A helical minibinder against an SRPBCC domain protein from Brevundimonas

The surface covered by the binder on this SRPBCC domain-containing protein from Brevundimonas is made of a loop between two strands and the side of a nearby helix. Both parts display hydrophobic side chains flanked by charged ones. The binder, a 66-residue miniprotein, lays two helices across them. All structures and outcomes described here come from computation, with no experimental measurement.

Target sequence: MAIRIEHRIGVAATTERVWEIIADLERWGEWNPLHPEASGRIAIGGTLDLVERLDGEPDRRAQVRVPDWTPETQLIWDDKRGFMARSRRYFELEPLGEGAGCVLANGEIFEGWRGEDWAAARRRKLRAAYEAVNEAIKARAES

Starting binder sequence: SMSEAARQKLIRLLRLYLFLAEAEYREVVARAEENGDDSEAAKEEIREGEEIIASIRRKLREAEAQ

Here is the predicted structure of the unmutated complex.
Amino acid sequence: MAIRIEHRIGVAATTERVWEIIADLERWGEWNPLHPEASGRIAIGGTLDLVERLDGEPDRRAQVRVPDWTPETQLIWDDKRGFMARSRRYFELEPLGEGAGCVLANGEIFEGWRGEDWAAARRRKLRAAYEAVNEAIKARAES
Amino acid sequence: SMSEAARQKLIRLLRLYLFLAEAEYREVVARAEENGDDSEAAKEEIREGEEIIASIRRKLREAEAQ
């Protein structure tokens, strides 16, 4: 059984513009309240080095793996959080039509007994974090 | 106090979790050995697995002793 926690938001910008913000890992620290540090390579089989900052939790440094990605559409990374605790994090973009902007989805799927238990205990906090990321991307894309 | 039906359901669930935990533990240890991984992250995952398995075994013994 898996737990999905997600936030979706409408952005008055193209998928290309939103993607440019997401793919620029080195600048995540300028806007991303959940990942104040990020580096690595967006490539199939590549790794990212991230800091995860959740309210009321110690910052967590993680090396995560990119199983797949599609420019202007989707970025995914897999996070082995510990024993029986893994998750898949994603950004997804869906255009609303020419000139109408896009929908940005931002979420995580938690698997494994510990992973699901951990996420269930923090569902509200995690959703708020994904919302804060989406709002920050929206503000940057529309500026 | 827990009913007999609820206790039997708990026992079945704990046996399932123990099976899954032991399977993942074997995989984690095998992967660390195959890759020669002596990192603190690998050691922590092995330690976590040992602690979780011990905890499940203790809970199972307690449930079966009722």

On the target, the loop carries Phe83 and Met84, the adjoining strands Lys80, Gly82 and Arg86, and the helix Trp113, Arg114 and Asp117. Residues numbered 66 or below belong to the binder. At the start, Ala21, Glu24, Tyr25 and Val28 of its first helix surround Phe83, together with Glu45 and Ile52 of the second, while Tyr17 and Ile56 rest against Trp113. Each variant is made from the running best, initially this design, and compared with it.

Val28Pro/Gly49Val, with one mutation in each helix, comes out far behind in the prediction. Val28 lies against the target's Phe83 and Gly49 just grazes it, but the variant cannot be placed reliably on the target. Proline may disrupt the first helix, and valine may crowd the phenyl ring; this pair does not separate the two possibilities.

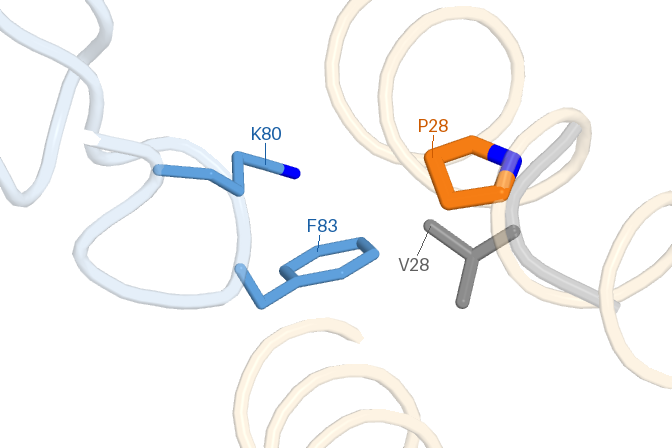
Val28Pro near target Lys80 and Phe83, overlaid on the earlier design's pose, with the old side chain gray, the new one orange and target residues blue. Each close-up shows one of several predicted models, with close polar atoms joined by dashes; a bond that most other predictions lack is treated as absent in the text.

With Glu48Leu, in the second helix, predicted binding is reduced. The glutamate makes a hydrogen bond to the backbone of the target's Phe83 and a salt bridge with Arg114. A leucine side chain can supply neither, which probably explains why the model no longer settles on a dependable binding mode.

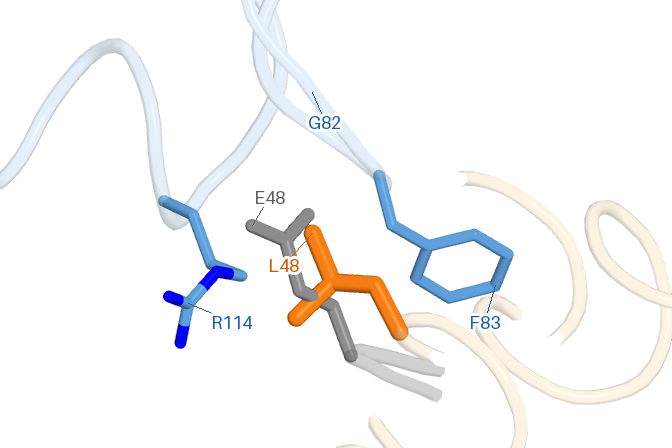
Glu48Leu with target Gly82, Phe83 and Arg114.

Ala41Glu leaves predicted binding essentially unchanged. Neither side chain at this second-helix position keeps up a contact with the target, so the added charge apparently finds no partner. The starting design remains the running best.

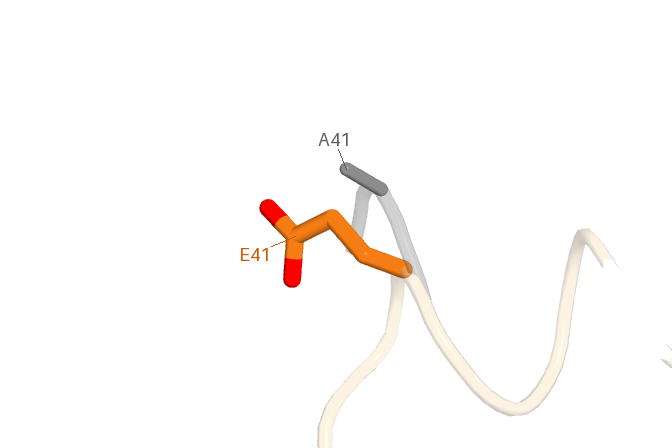
Ala41Glu, with no target residue near enough to be drawn.

Ala21Ser, in the first helix, brings a large predicted gain. Serine stays against the target's Phe83, as alanine does, and adds a hydrogen bond to Trp113. Its hydroxyl suits the indole NH of a tryptophan and takes little extra room, so one small residue can engage both aromatic rings. This seems to outweigh two losses: Glu24 gives up a hydrogen bond to the Met84 backbone, and Val28 no longer leans on Phe83. The variant becomes the running best.

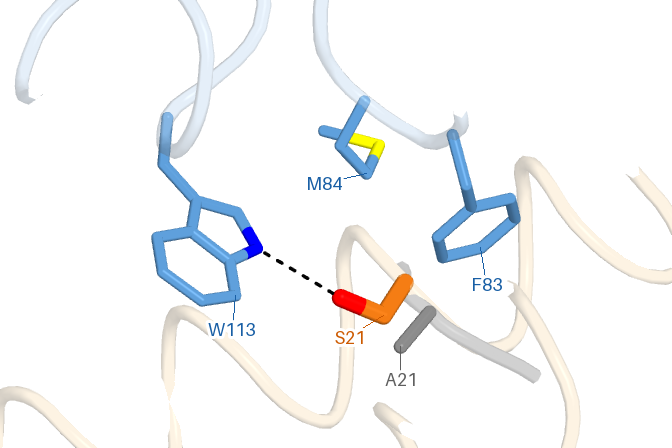
Ala21Ser with target Phe83, Met84 and Trp113.

Ile56Leu is predicted to stabilize the complex further. With Ser21 in place, Ile56 of the second helix only brushes the target's Trp113, whereas leucine sits firmly against it. The two side chains are isomers, so the benefit is plausibly one of shape: leucine branches farther from the backbone and is also better suited to a helix. Leu56 is carried forward.

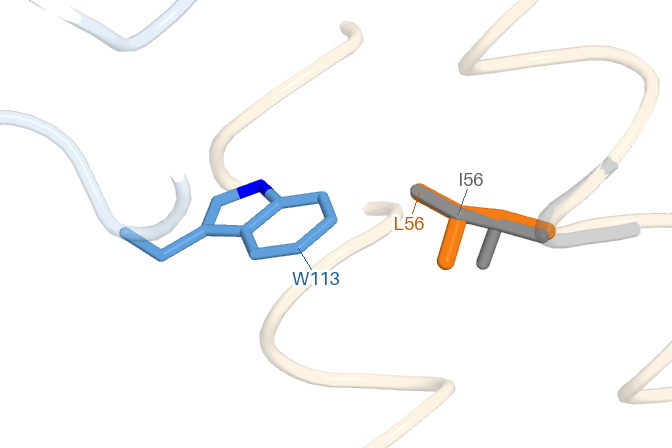
Ile56Leu beside target Trp113.

Gly49Arg produces a large predicted loss. The glycine, in the second helix, is at the very edge of contact with the target's Phe83, and with arginine there the binder has no well-defined position. Since the earlier valine substitution also accompanies a large loss, the likely explanation is that the target loop approaches too closely to leave room for a sizeable side chain.

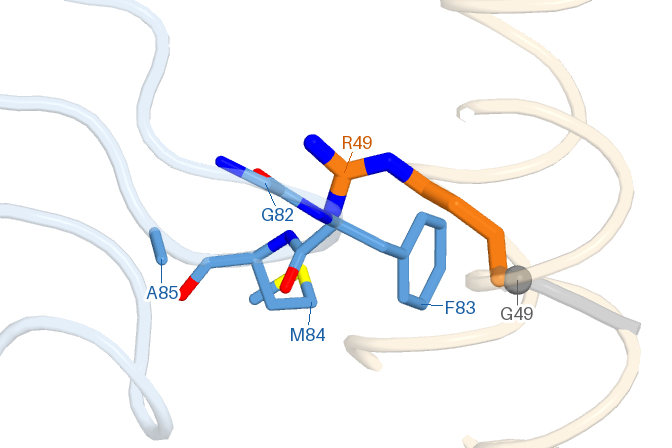
Gly49Arg overlaid on the earlier design's pose, with target Gly82, Phe83, Met84 and Ala85.

Tyr17Arg/Ile52Val comes out ahead in the prediction. In the first helix, arginine preserves the tyrosine's contact with the target's Trp113 and adds a salt bridge with Asp117; its long stem and charged tip suit an aromatic ring with an acid next to it. In the second, the smaller valine touches Phe83, Trp113 and Arg114 just as isoleucine does. Glu24 loses a salt bridge that it has with Arg86 in the preceding design. The new ion pair is an attractive explanation, although this variant alone cannot apportion the gain. Both mutations enter the running best.

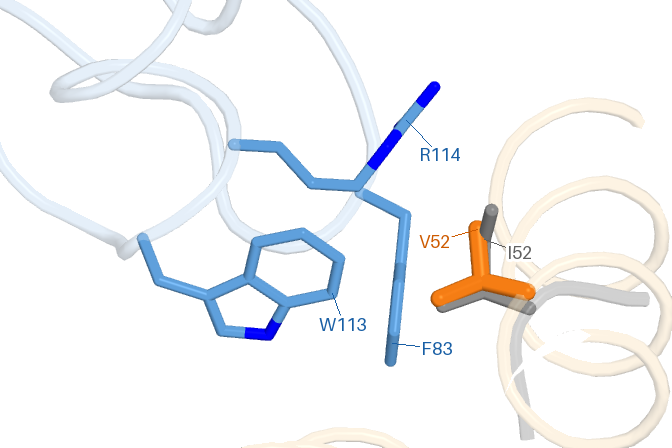
Ile52Val with target Phe83, Trp113 and Arg114.

Arg17Met is inferior by the score. Methionine still lies along the target's Trp113 but cannot pair with Asp117. Glu24 recovers its hydrogen bond to the Met84 backbone and its salt bridge with Arg86, evidently without making up the difference. The result suggests that the charge of Arg17 contributes beyond its packing.

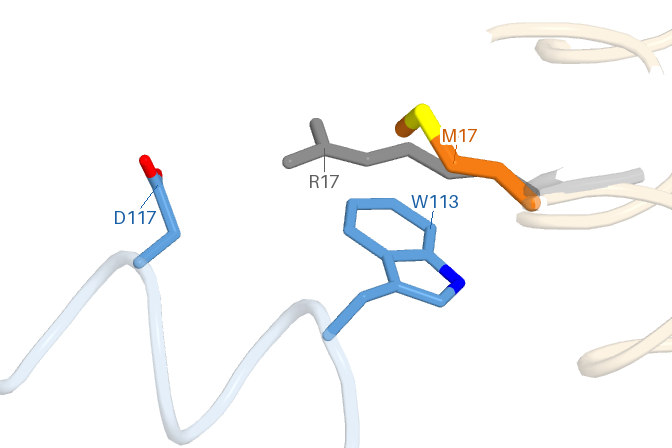
Arg17Met with target Trp113 and Asp117.

For Arg17Met/Ser21Ala, predicted binding is greatly reduced. Both first-helix positions keep their nonpolar contacts, with the target's Trp113 and Phe83 respectively, but the salt bridge with Asp117 and the hydrogen bond to Trp113 disappear. Added contacts of Val28 with Phe83 and of Glu45 with Gly82 do not compensate. The loss exceeds that of Arg17Met alone, which again points to the serine hydroxyl.

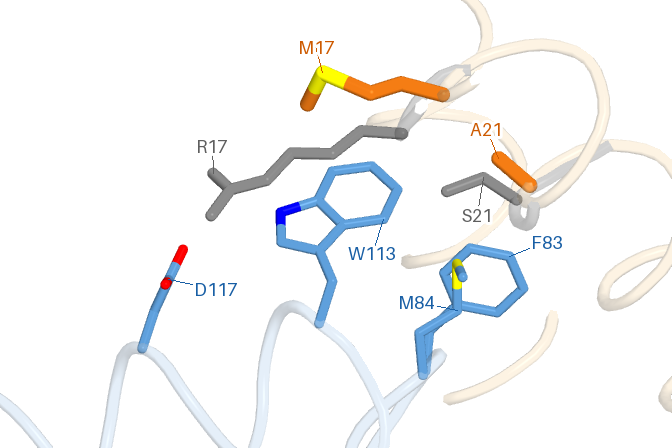
Arg17Met/Ser21Ala with target Phe83, Met84, Trp113 and Asp117.

Arg17Tyr/Leu56Gly is predicted to destabilize the complex severely. Tyrosine touches the target's Trp113 but forfeits the pairing with Asp117, and glycine leaves nothing at position 56 to support the indole. The packing around that ring rearranges: Leu13, Leu16 and Leu20 of the binder now meet it, while Val52 loses contact and the Ser21 hydrogen bond breaks. Either mutation may contribute, and the new leucine contacts appear to be a poor substitute for the earlier arrangement.

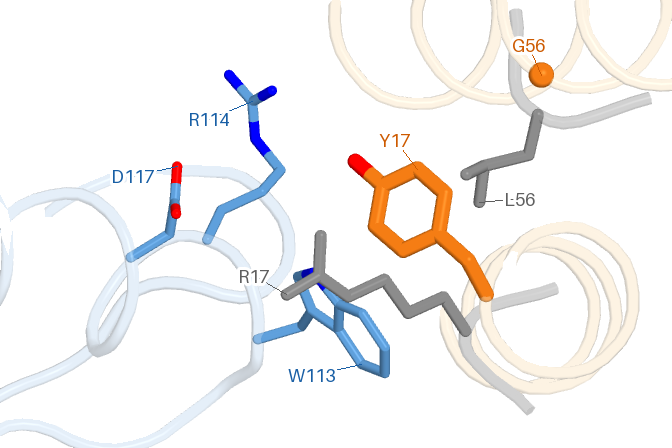
Arg17Tyr/Leu56Gly with target Trp113, Arg114 and Asp117.

Ala41Asp/Val52Thr, both in the second helix, is about level with the running best by the score. Position 41 again stays clear of the target. Threonine, nearly the same shape as valine, retains the contacts with Phe83, Trp113 and Arg114, and Val28 returns to Phe83. A hydroxyl thus seems tolerable at position 52 when the branched shape is preserved. Neither mutation is retained.

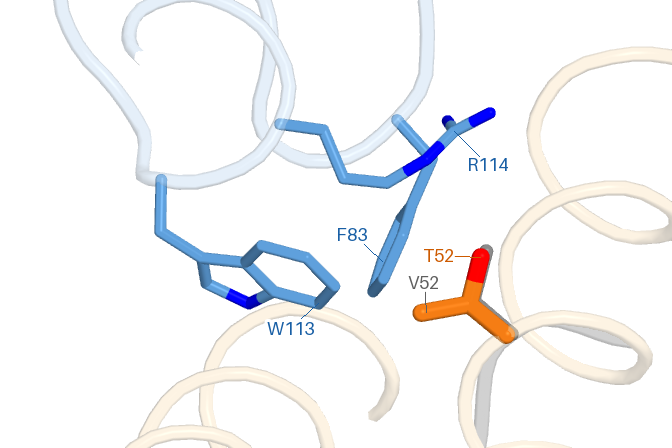
Val52Thr with target Phe83, Trp113 and Arg114.

A large predicted loss follows Arg17Met/Val52Phe. Methionine again lacks the salt bridge with the target's Asp117. Phenylalanine reaches Phe83 and Arg114 but not Trp113, which also loses its hydrogen bond with Ser21 and its contact with Leu56, gaining one with the binder's Leu13. Because Arg17Met alone costs less, the bulky ring at position 52 probably adds to the damage by disturbing the fit around the tryptophan.

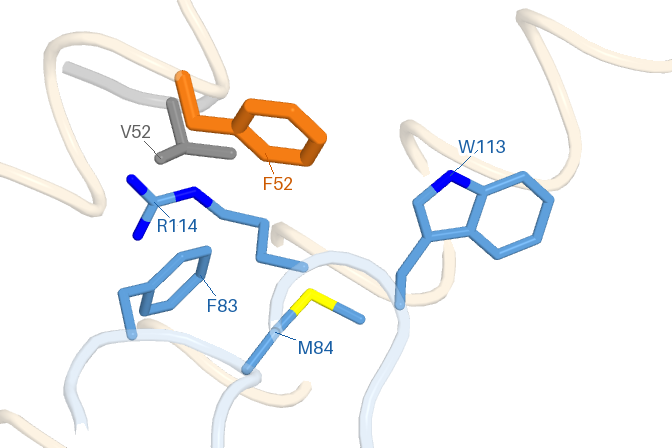
Val52Phe with target Phe83, Met84, Trp113 and Arg114.

Ser21Tyr falls far behind in the prediction. Serine touches the target's Phe83 while hydrogen-bonding to Trp113, and the tyrosine variant yields no trustworthy arrangement of the complex. Tyrosine has a hydroxyl too, but carries it at the end of a large ring, presumably too large for a space that accommodates alanine or serine.

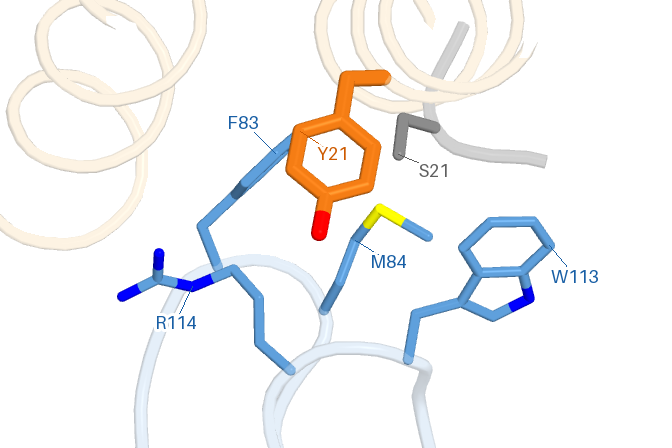
Ser21Tyr with target Phe83, Met84, Trp113 and Arg114.

Leu20Val/Leu56Glu gives a predicted loss. Position 20, in the first helix, is marginal either way: leucine skims the target's Met84, and valine skims Met84 and Trp113. Glu56 still rests on Trp113, and Val28 regains contact with Phe83. The contacts do not clearly explain the result, though a carboxylate may be a poorer neighbor for the indole than leucine is.

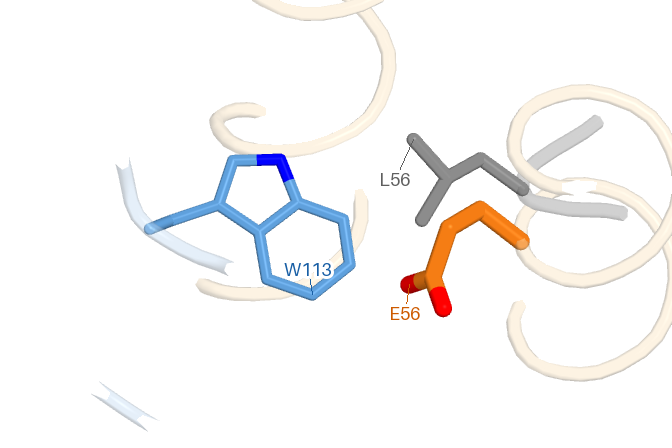
Leu56Glu beside target Trp113.

With Arg17Gln, the design comes out behind in the prediction. Glutamine maintains the contact with the target's Trp113, but its neutral amide forms no salt bridge with Asp117. Methionine and glutamine, one nonpolar and one polar, thus both fall short of arginine, implying that the positive charge is what they lack.

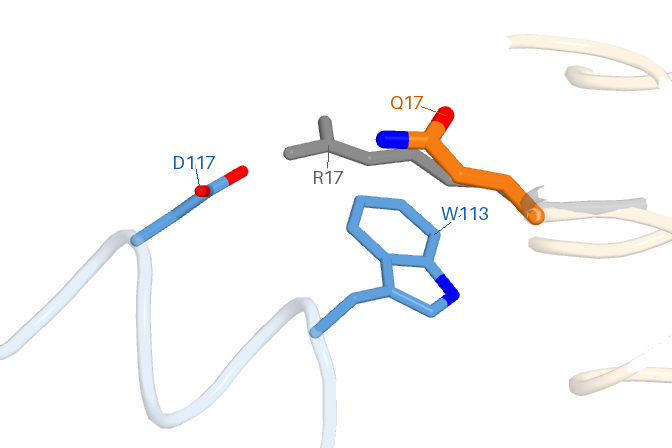
Arg17Gln with target Trp113 and Asp117.

Tyr25Phe/Gly49Phe is markedly inferior by the score. Tyr25, in the first helix, flanks the target's Phe83, and Gly49 scarcely reaches it; after the change, the binder's placement is uncertain. Removing the tyrosine hydroxyl is a modest alteration, whereas a ring in place of glycine is a drastic one. Crowding at position 49 would agree with the valine and arginine variants, though the two mutations are not separated here.

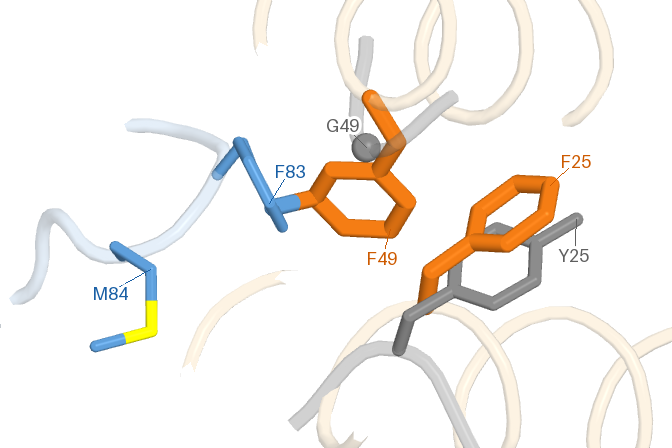
Tyr25Phe/Gly49Phe with target Phe83 and Met84.

Predicted binding drops steeply with Glu24Ser/Glu45Pro. In the running best, Glu24 of the first helix lies against the target's Phe83 and Met84, while Glu45 of the second touches Phe83 and forms a salt bridge with Lys80. The variant has no convincing docked structure. Serine is much shorter than glutamate, and proline both removes a charge and strains a helix, so either could be responsible.

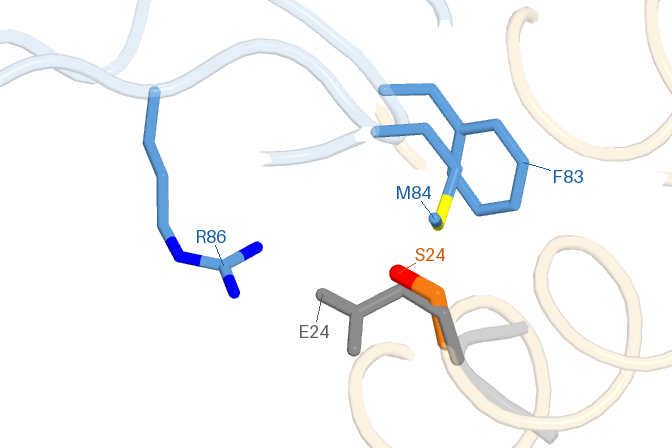
Glu24Ser overlaid on the earlier design's pose, with target Phe83, Met84 and Arg86.

Tyr25Leu makes no appreciable difference to predicted binding. Leucine takes over the tyrosine's contact with the target's Phe83, suggesting that this first-helix position needs nonpolar surface but not an aromatic ring or a hydroxyl. The running best keeps Tyr25.

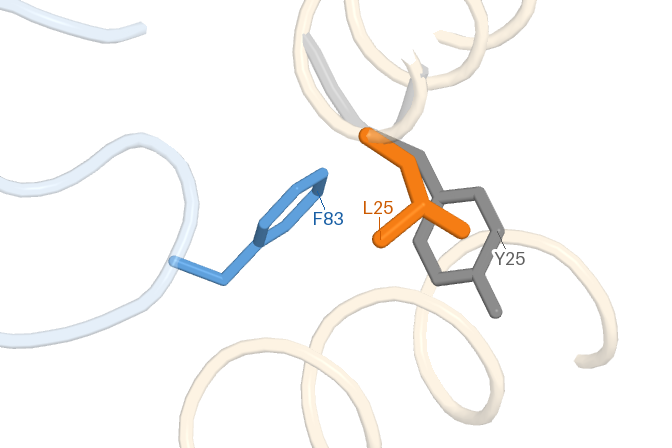
Tyr25Leu beside target Phe83.

The best design overall is Tyr17Arg/Ala21Ser/Ile52Val/Ile56Leu. It comes out far ahead of the starting design in the prediction, and its interface is modelled with confidence. One possible blemish remains untested: the binder's Arg31 lies close to the like charge of the target's Lys80.

Final binder sequence: SMSEAARQKLIRLLRLRLFLSEAEYREVVARAEENGDDSEAAKEEIREGEEVIASLRRKLREAEAQ

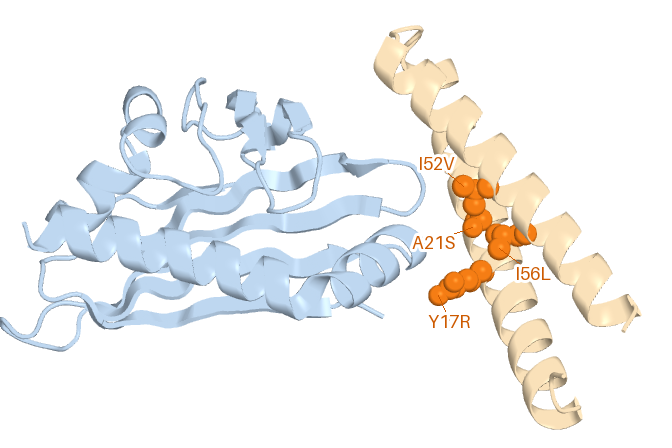
The whole final complex, with the target pale blue, the binder pale orange and the side chains that differ from the start as orange spheres.

On this target, the predictions favor a close fit around Phe83 and Trp113, secured by polar contacts. Binder position 21 does best with serine, which is small enough to sit against one ring while hydrogen-bonding to the other. Position 52 touches both and suits a compact branched residue, valine or threonine. Leucine is preferred at 56, against Trp113, and tyrosine or leucine serves at 25, against Phe83. Around this center, the predictions favor complementary charges: arginine at 17 for the target's Asp117, and glutamate at 48 for Arg114 and the Phe83 backbone. Glu24 on the loop and Glu45 opposite Lys80 are sensible to keep, although they are tested only together. Position 41 appears indifferent to an added acid.

The predictions disfavor replacing Gly49, putting large rings at 21 or 52, and removing the charge at 17 or 48. Helical prolines and glycine or glutamate at 56 also accompany predicted losses, though only in combination with other mutations.